# Sequence changes in a minibinder against a BolA family transcriptional regulator

Target, a BolA family transcriptional regulator from Pseudomonadota: MIKVSLQDRIVQGLRDIYTPLFLEVVNDSEQHRGHKGMEGRKMAVGKLETHFTITLVCDAFRNLTRIQRHRHFYDILSKILEKKTYSEIHALSLRLVSPEEFERNL

Starting binder: QDYEEGEDLTKLVLRITFANGRKLRVEGEYYPEEEDYFPVILDDMFDELEELLEELRKENGDDDFDDFDMELFIN

A model of the two together, with the target as the first chain:
Amino acid sequence: MIKVSLQDRIVQGLRDIYTPLFLEVVNDSEQHRGHKGMEGRKMAVGKLETHFTITLVCDAFRNLTRIQRHRHFYDILSKILEKKTYSEIHALSLRLVSPEEFERNL
Amino acid sequence: QDYEEGEDLTKLVLRITFANGRKLRVEGEYYPEEEDYFPVILDDMFDELEELLEELRKENGDDDFDDFDMELFIN
Repeated sequence: MIKVSLQDRIVQGLRDIYTPLFLEVVNDSEQHRGHKGMEGRKMAVGKLETHFTITLVCDAFRNLTRIQRHRHFYDILSKILEKKTYSEIHALSLRLVSPEEFERNL
Repeated sequence: QDYEEGEDLTKLVLRITFANGRKLRVEGEYYPEEEDYFPVILDDMFDELEELLEELRKENGDDDFDDFDMELFIN
């Protein structure tokens, strides 16, 4: 059967809606493995998913200012999450770029 | 009096970090039981951020202010 983490829902929803050239979603909440959280045996996955770093490369961004890209992204994200998981996300770090900007490392 | 409601407000912070290291920051808040207001508050914050960004570009030109990362913090 399938278990769907918050990270997996974000990845799948963004792929479905943006059809991106490149998408990376990193769960930064696990940066201190080794000691905290040990190990991981924690089955309550959602509680460890509070910080995400997302890079999204999409053709449609060519026609949007940086601010417009972020406004659009948050609107889409709220639909993907159905609002009920915003209380679990504490930080989002976003890089929303066009393919040309991505190739120039911008 | 509406002072000191003593409430648990959810606080939002949008922060831009430009390639040159400069930052812009805007804050907003809403009551957690009014979660439907999140998009409205965020829209207002983006409006303010656009004004600040426009001012910054006018003062400095817009060569280093086109590429930036953005963070949202929700507390």

All structures and outcomes here were predicted by computation, and none was checked by experiment.

1. The first round made the binder replacements E71S and F73M in strand 3. E71 had hydrogen-bonded to target S93, and F73 had rested against target A91. Our calculations indicated that the pair was neutral toward complex formation, so the starting design remained the parent sequence. S71 still touched target S93 without the hydrogen bond, while M73 only grazed target H90 and A91. Neither original side chain seemed essential.

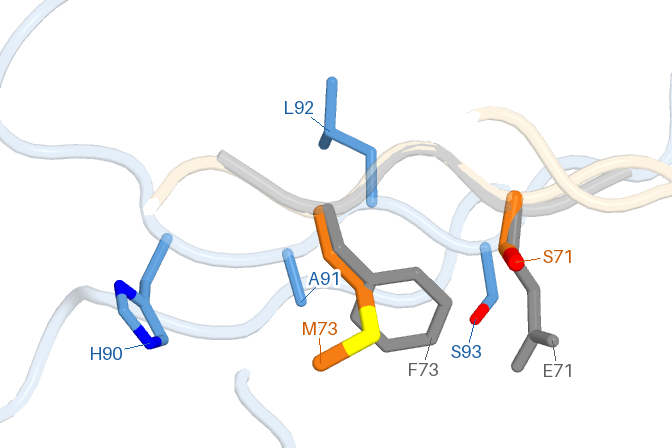
E71S and F73M beside target H90, A91, L92 and S93, with old side chains gray, new ones orange and target residues blue. Throughout, dashed lines are the polar contacts of just the one model drawn; some don't hold up in repeat predictions, and the text doesn't count them.

2. Next came D47N and M70N. Binder D47, in helix 1, had formed a salt bridge with target R71, and M70, in strand 3, had lain against target H70. In short, binding was predicted to be worse, and both were dropped. N47 hydrogen-bonded to target R71, and N70 to target Y74. These bonds were probably poor compensation for a charge pair and a nonpolar side chain.

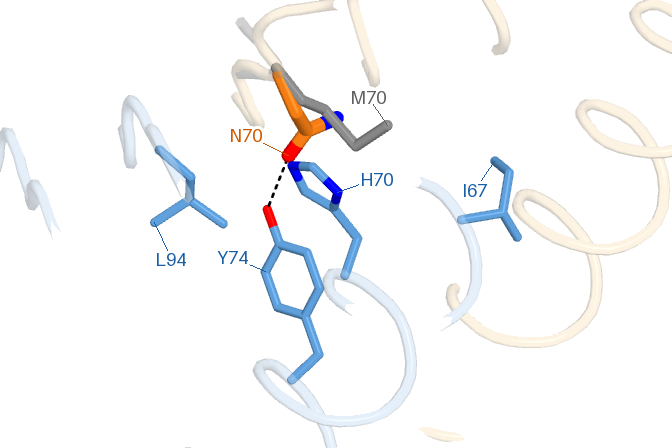
M70N with target I67, H70, Y74 and L94.

3. F46Y and F73Y added a hydroxyl to two binder rings. F46, in helix 1, had sat against target H70, R71 and Y74, and F73 against target A91. Applied to the parent sequence, the pair was predicted to disfavor binding and was not kept. Both tyrosines held those contacts, and Y46 also reached target I67. The contacts did not explain the loss, though partly burying a hydroxyl may have been costly.

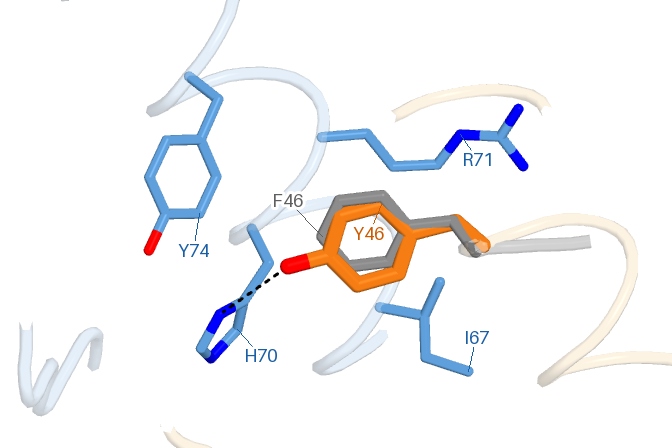
F46Y with target I67, H70, R71 and Y74.

4. This round combined E35D, L49H and E50D in helix 1 with L72K in strand 3. E35 had grazed target K83, L49 and E50 had touched target I67, and E50 had paired with target R71. L72 had leaned on target Y74, its backbone bonded to target L92. With these in place, predicted binding was far weaker, and the variant was discarded. It could not be placed reliably on the target. A lysine charge in the nonpolar contact at binder position 72 was one plausible cause.

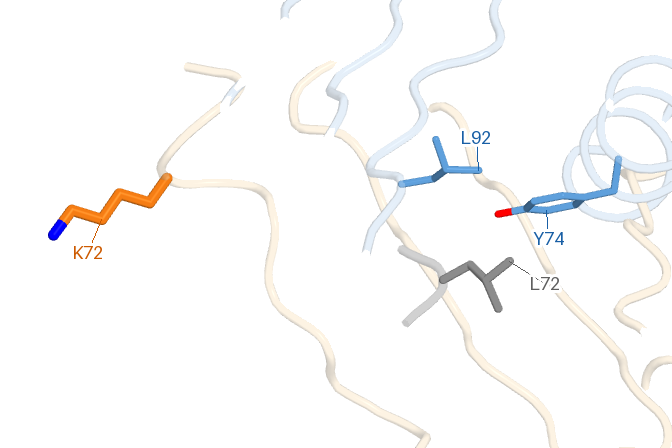
L72K laid onto the earlier design's pose, with target Y74 and L92.

5. E35Y, F46V, M70Y and F73M were tried together. E35 had skimmed target K83, F46 had met target H70, R71 and Y74, M70 had touched target H70, and F73 target A91. The calculations indicated that the set strongly disfavored complex formation, and it was abandoned. No dependable binding geometry emerged. Since F73M had been tolerated in round 1, suspicion fell more on the changes at binder positions 46 and 70.

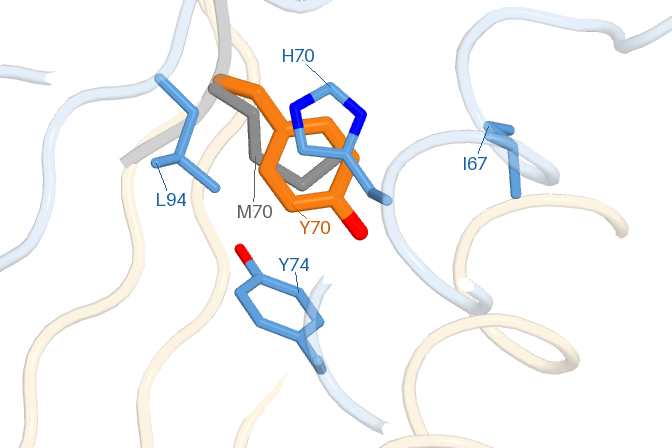
M70Y near target I67, H70, Y74 and L94.

6. The binder next received L14M, in strand 1, with E35R, L49Y and L72Q. L14 had brushed target Y74 and L72 had pressed against it, while E35 had lain near target K83 and L49 on target I67. The prediction, briefly, was much worse binding, so the parent sequence stood. The complex was too uncertain to interpret. As in round 4, binder L49 and L72 had both been replaced, suggesting that at least one mattered.

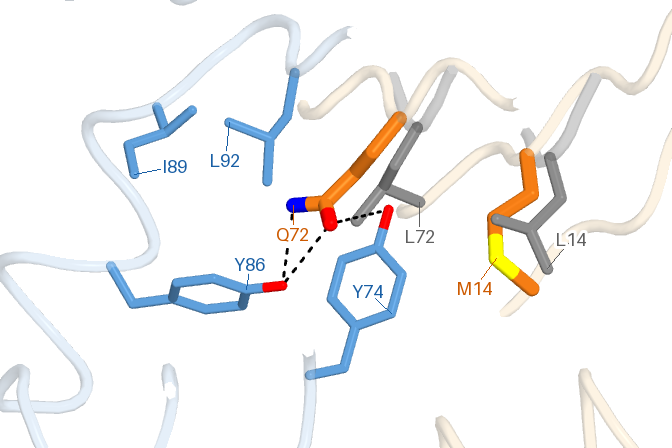
L72Q and L14M with target Y74, Y86, I89 and L92.

7. L53R in helix 1 accompanied M70L, E71Q and I74N in strand 3. L53 had touched target I67, and E71 target S93, while the backbones of M70 and I74 had bonded to target L94 and H90, respectively. Introduced into the parent sequence, these heavily disfavored modelled binding and were rejected. L70 lost the backbone bond, and binder L49 left target I67, although N74 added a bond to the backbone of target S87. Frayed pairing between the binder and target strands may have contributed.

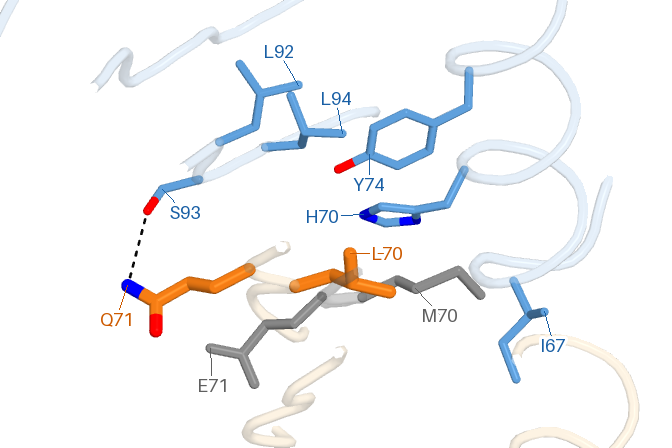
M70L and E71Q with target I67, H70, Y74, L92, S93 and L94.

8. L49F and D67L changed a helix residue lying on target I67 and a loop residue salt-bridged to target R66. With both in place, computed binding was about the same, and the parent sequence was retained. F49 kept its contact, whereas L67 only brushed target R66 and L106. The salt bridge appeared dispensable, unless something offset its loss, such as the new contact between binder I74 and target Y86.

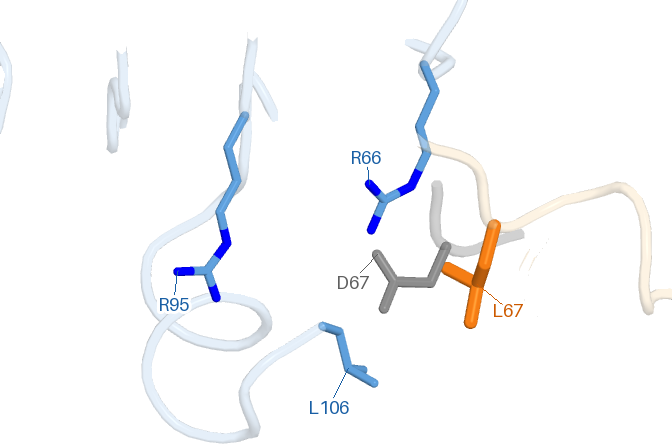
D67L with target R66, R95 and L106.

9. F46W and F73Q replaced the binder ring facing target H70, R71 and Y74 and the one on target A91. Our calculations showed complex formation to be strongly disfavored, and neither was carried forward. W46 additionally reached target I67, and Q73 moved to target H90. Binder M70 lost its backbone bond to target L94, and binder E71 let go of target S93. The bulky indole may have wedged the strands apart.

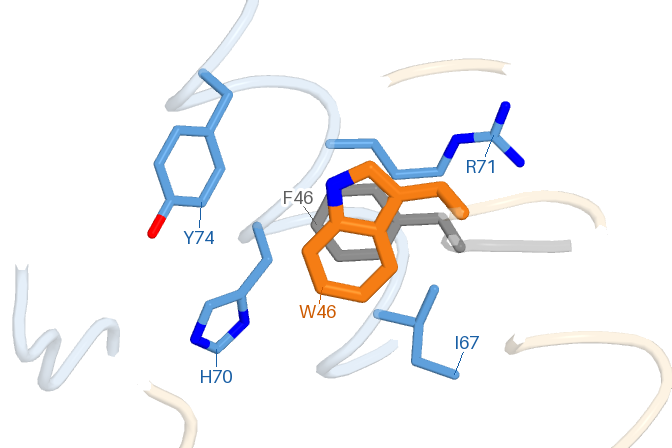
F46W beside target I67, H70, R71 and Y74.

10. This round made K23T, E35D, F46L and L53I. K23, in strand 2, had made no lasting target contact, and E35 had grazed target K83. F46 had rested on target H70, R71 and Y74, and L53 on target I67. In brief, better binding was predicted, and this became the parent sequence. L46 kept target R71 and Y74, D35 touched target K84, and I53 stayed on target I67, which binder L49 no longer pressed against. Binder L14 and M70 now both settled onto target Y74. The smaller leucine plausibly let its neighbors close around that ring, though its effect was not isolated.

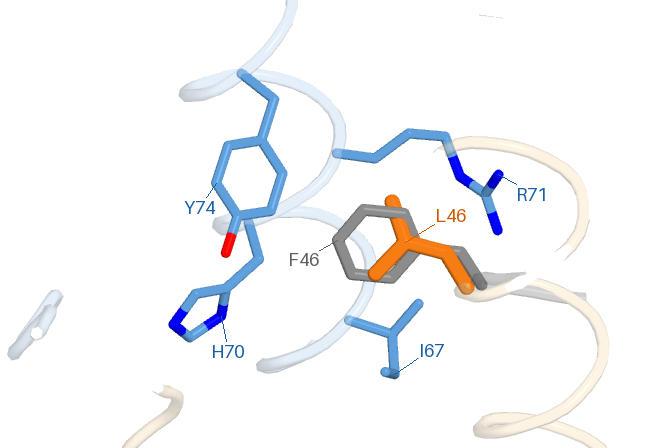
F46L with target I67, H70, R71 and Y74.

11. D47S, L49H, E50P and F68W followed. D47 and E50 had formed salt bridges with target R71, L49 had skimmed target I67, and F68, in strand 3, had covered target R66 and I67. Applied to the new parent sequence, they were predicted to disfavor binding severely and were dropped. No trustworthy arrangement of the complex was found. Removing two acidic partners of target R71 and putting proline into a helix were both likely liabilities.

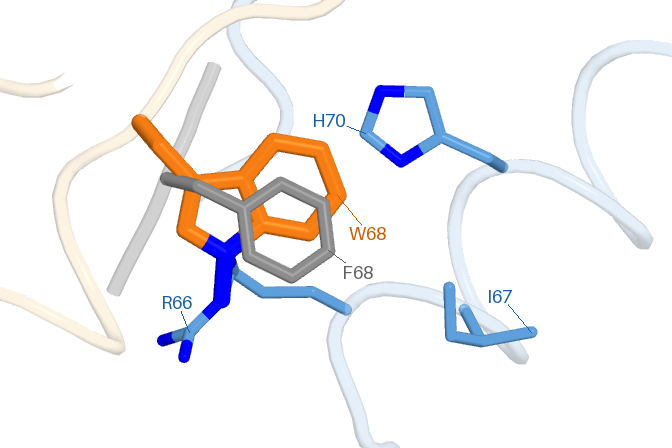
F68W with target R66, I67 and H70.

12. L46I and F68V introduced β-branched side chains where L46 had touched target R71 and Y74, and F68 target R66 and I67. With these present, expected binding was far weaker than for the parent sequence, which was kept. I46 retained the same partners, but V68 no longer reached target I67, and binder D69 lost a salt bridge to target R95. Uncovering the target's nonpolar I67 seemed a likely cost, and isoleucine may also have suited the helix less well.

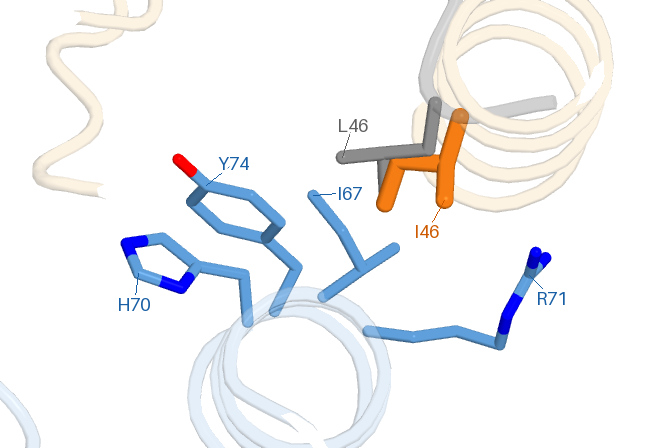
L46I with target I67, H70, R71 and Y74.

13. M70T and I74L both lay in strand 3, where M70 had contacted target H70 and Y74, and I74 target Y86 and H90. By our calculations, the pair greatly disfavored complex formation, so it was set aside. T70 hydrogen-bonded to target H70 but fell short of target Y74, and L74 lost target Y86. Binder L14 and L46 also came off target Y74. The strand pairing survived at both positions, which pointed to poorer nonpolar packing as the cause.

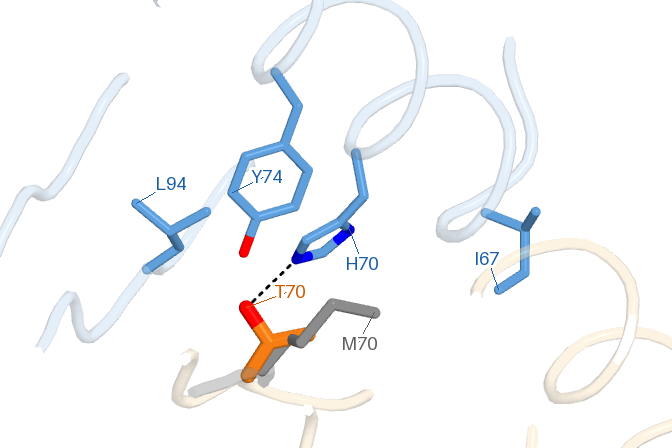
M70T beside target I67, H70, Y74 and L94.

14. P39E and F73L changed a helix 1 proline that had only brushed target K84 and the ring resting on target A91. The short version was worse predicted binding, and neither was kept. L73 preserved its contact. E39 hydrogen-bonded to target S78 but sat close to target D75, so repulsion between the two carboxylates was the likelier explanation.

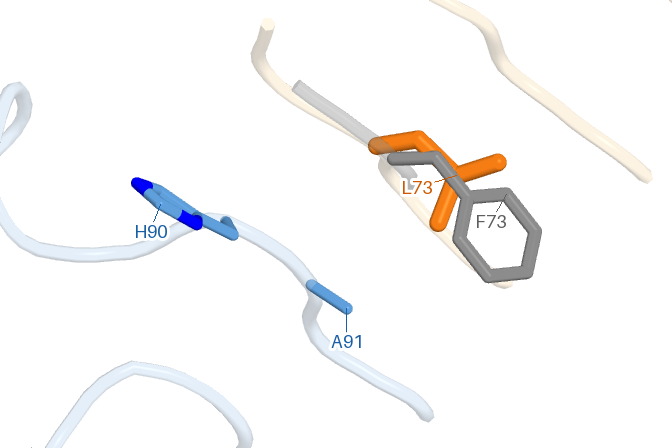
F73L with target H90 and A91.

15. D67G and E71T removed two binder acids, the first salt-bridged to target R66 and the second hydrogen-bonded to target S93. On the parent sequence they were computed to be binding-neutral, and they were not adopted. T71 kept the hydrogen bond, while G67 scarcely met target R66 and binder D69 lost its salt bridge to target R95. As in rounds 1 and 8, neither replaced position seemed to need its charge.

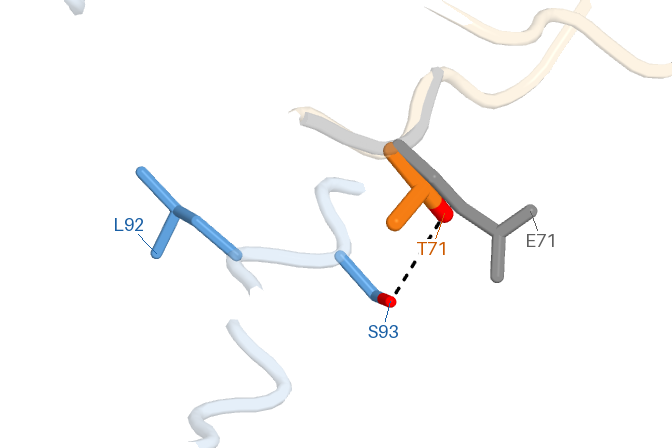
E71T with target L92 and S93.

16. F38L, D47I, M70F and E71S came together. F38, in helix 1, had touched target Y86, and D47 had paired with target R71. M70 had lain on target H70 and Y74, and E71 on target S93. With all four in place, modelled binding was much weaker, and the set was discarded. L38 and S71 kept their partners, but I47 could form no salt bridge, and F70 traded target Y74 for target I67. Those two changes probably mattered most, echoing round 2.

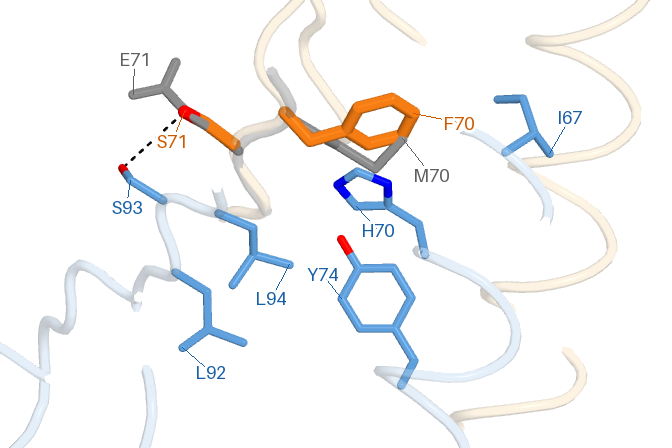
M70F and E71S with target I67, H70, Y74, L92, S93 and L94.

17. P39M and D66P took a proline out of helix 1 and put one into a loop. P39 had been in marginal contact with target K84, and D66 with target R66. Our calculations indicated that the pair favored complex formation, and the variant became the parent sequence. M39 lay across target Y74, D75 and S78, and binder D69 switched its salt bridge from target R95 to target R66. Methionine probably filled this spot without the repulsion that glutamate had met. P66 had no stable target contact, but may have helped by stiffening the loop.

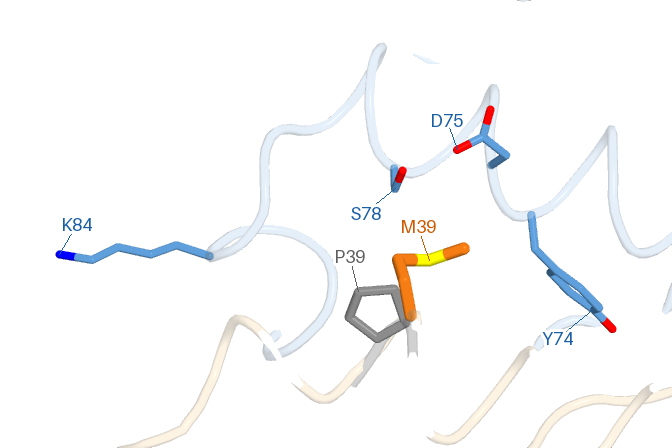
P39M with target Y74, D75, S78 and K84.

18. L46Q, F68I, D69E and F73Y were then tested. L46 had touched target R71 and Y74, F68 target R66 and I67, and F73 target A91. D69, in strand 3, had paired with target R66 while resting on target R95. Put briefly, far worse binding was expected, and none was retained. The binder shifted, with Q46 moving to target I67, I68 holding only target R66, and E69 losing both arginines. New contacts with target K83 and Y86 apparently could not make up for the disturbed central packing.

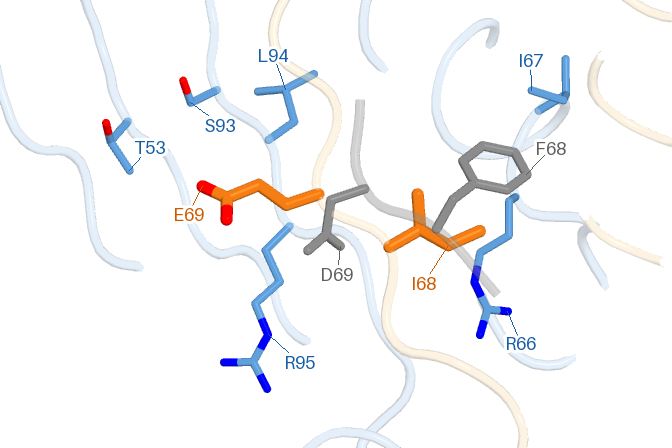
F68I and D69E with target T53, R66, I67, S93, L94 and R95.

19. D35S and D69S replaced an aspartate that by now only grazed target K83 and the one engaging target R66 and R95. Applied to the parent sequence, they strongly disfavored predicted binding and were dropped. S35 remained peripheral, but S69 left both arginines and merely brushed target L94, and binder D67 no longer lay against target R66. Losing the carboxylate at binder position 69 was the more probable cause.

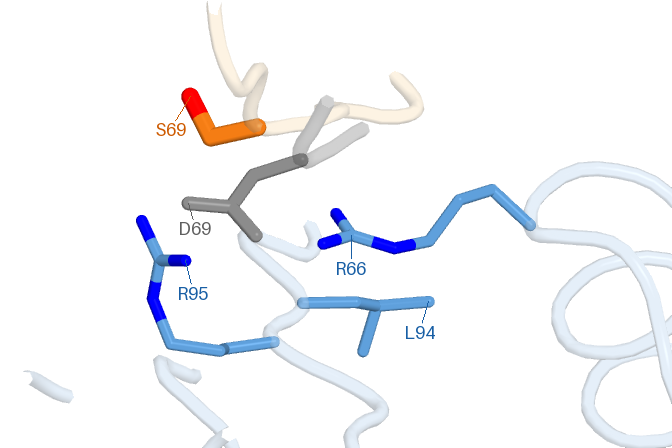
D69S with target R66, L94 and R95.

The best design came from round 17 and carried K23T, E35D, P39M, F46L, L53I and D66P. It was predicted to bind far better than the starting design, with a confidently modelled interface.

Final binder: QDYEEGEDLTKLVLRITFANGRTLRVEGEYYPEEDDYFMVILDDMLDELEELIEELRKENGDDDFPDFDMELFIN

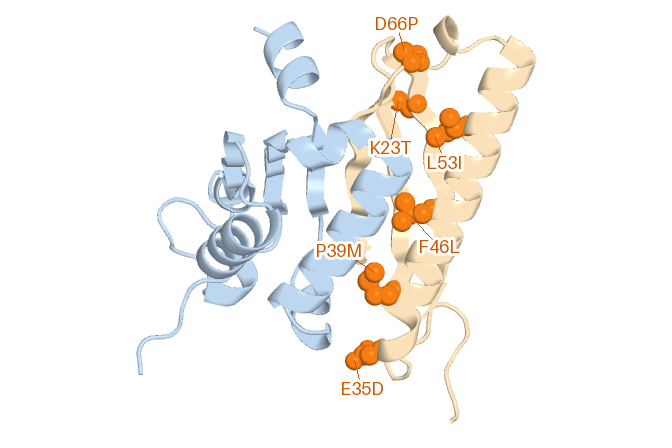
The whole final complex, with the target pale blue, the binder pale orange and side chains that differ from the start as orange spheres.

The predictions favored a binder that surrounded target Y74 with aliphatic side chains, here L14, M39, L42, L46, M70 and L72. Leucine fared best at binder position 46, and methionine at 39 and 70, although replacements always came in groups and these preferences were inferences. On either side, binder F68 covered target R66 and I67, while binder F38 and I74 met target Y86. The backbones of binder M70, L72 and I74 paired with target L94, L92 and H90.

The models also favored acids facing the target's arginines, with binder D43, D47 and E50 around target R71, and binder D69 beside target R66 and R95. Binder positions 67 and 71 were more forgiving, and 73 tolerated methionine in one pairing. The changes to avoid, by these predictions, were larger rings or β-branching at binder position 46, polar residues at 46, 70 or 72, smaller side chains at 68, loss of aspartate at 47 or 69, and an acid at 39 next to target D75.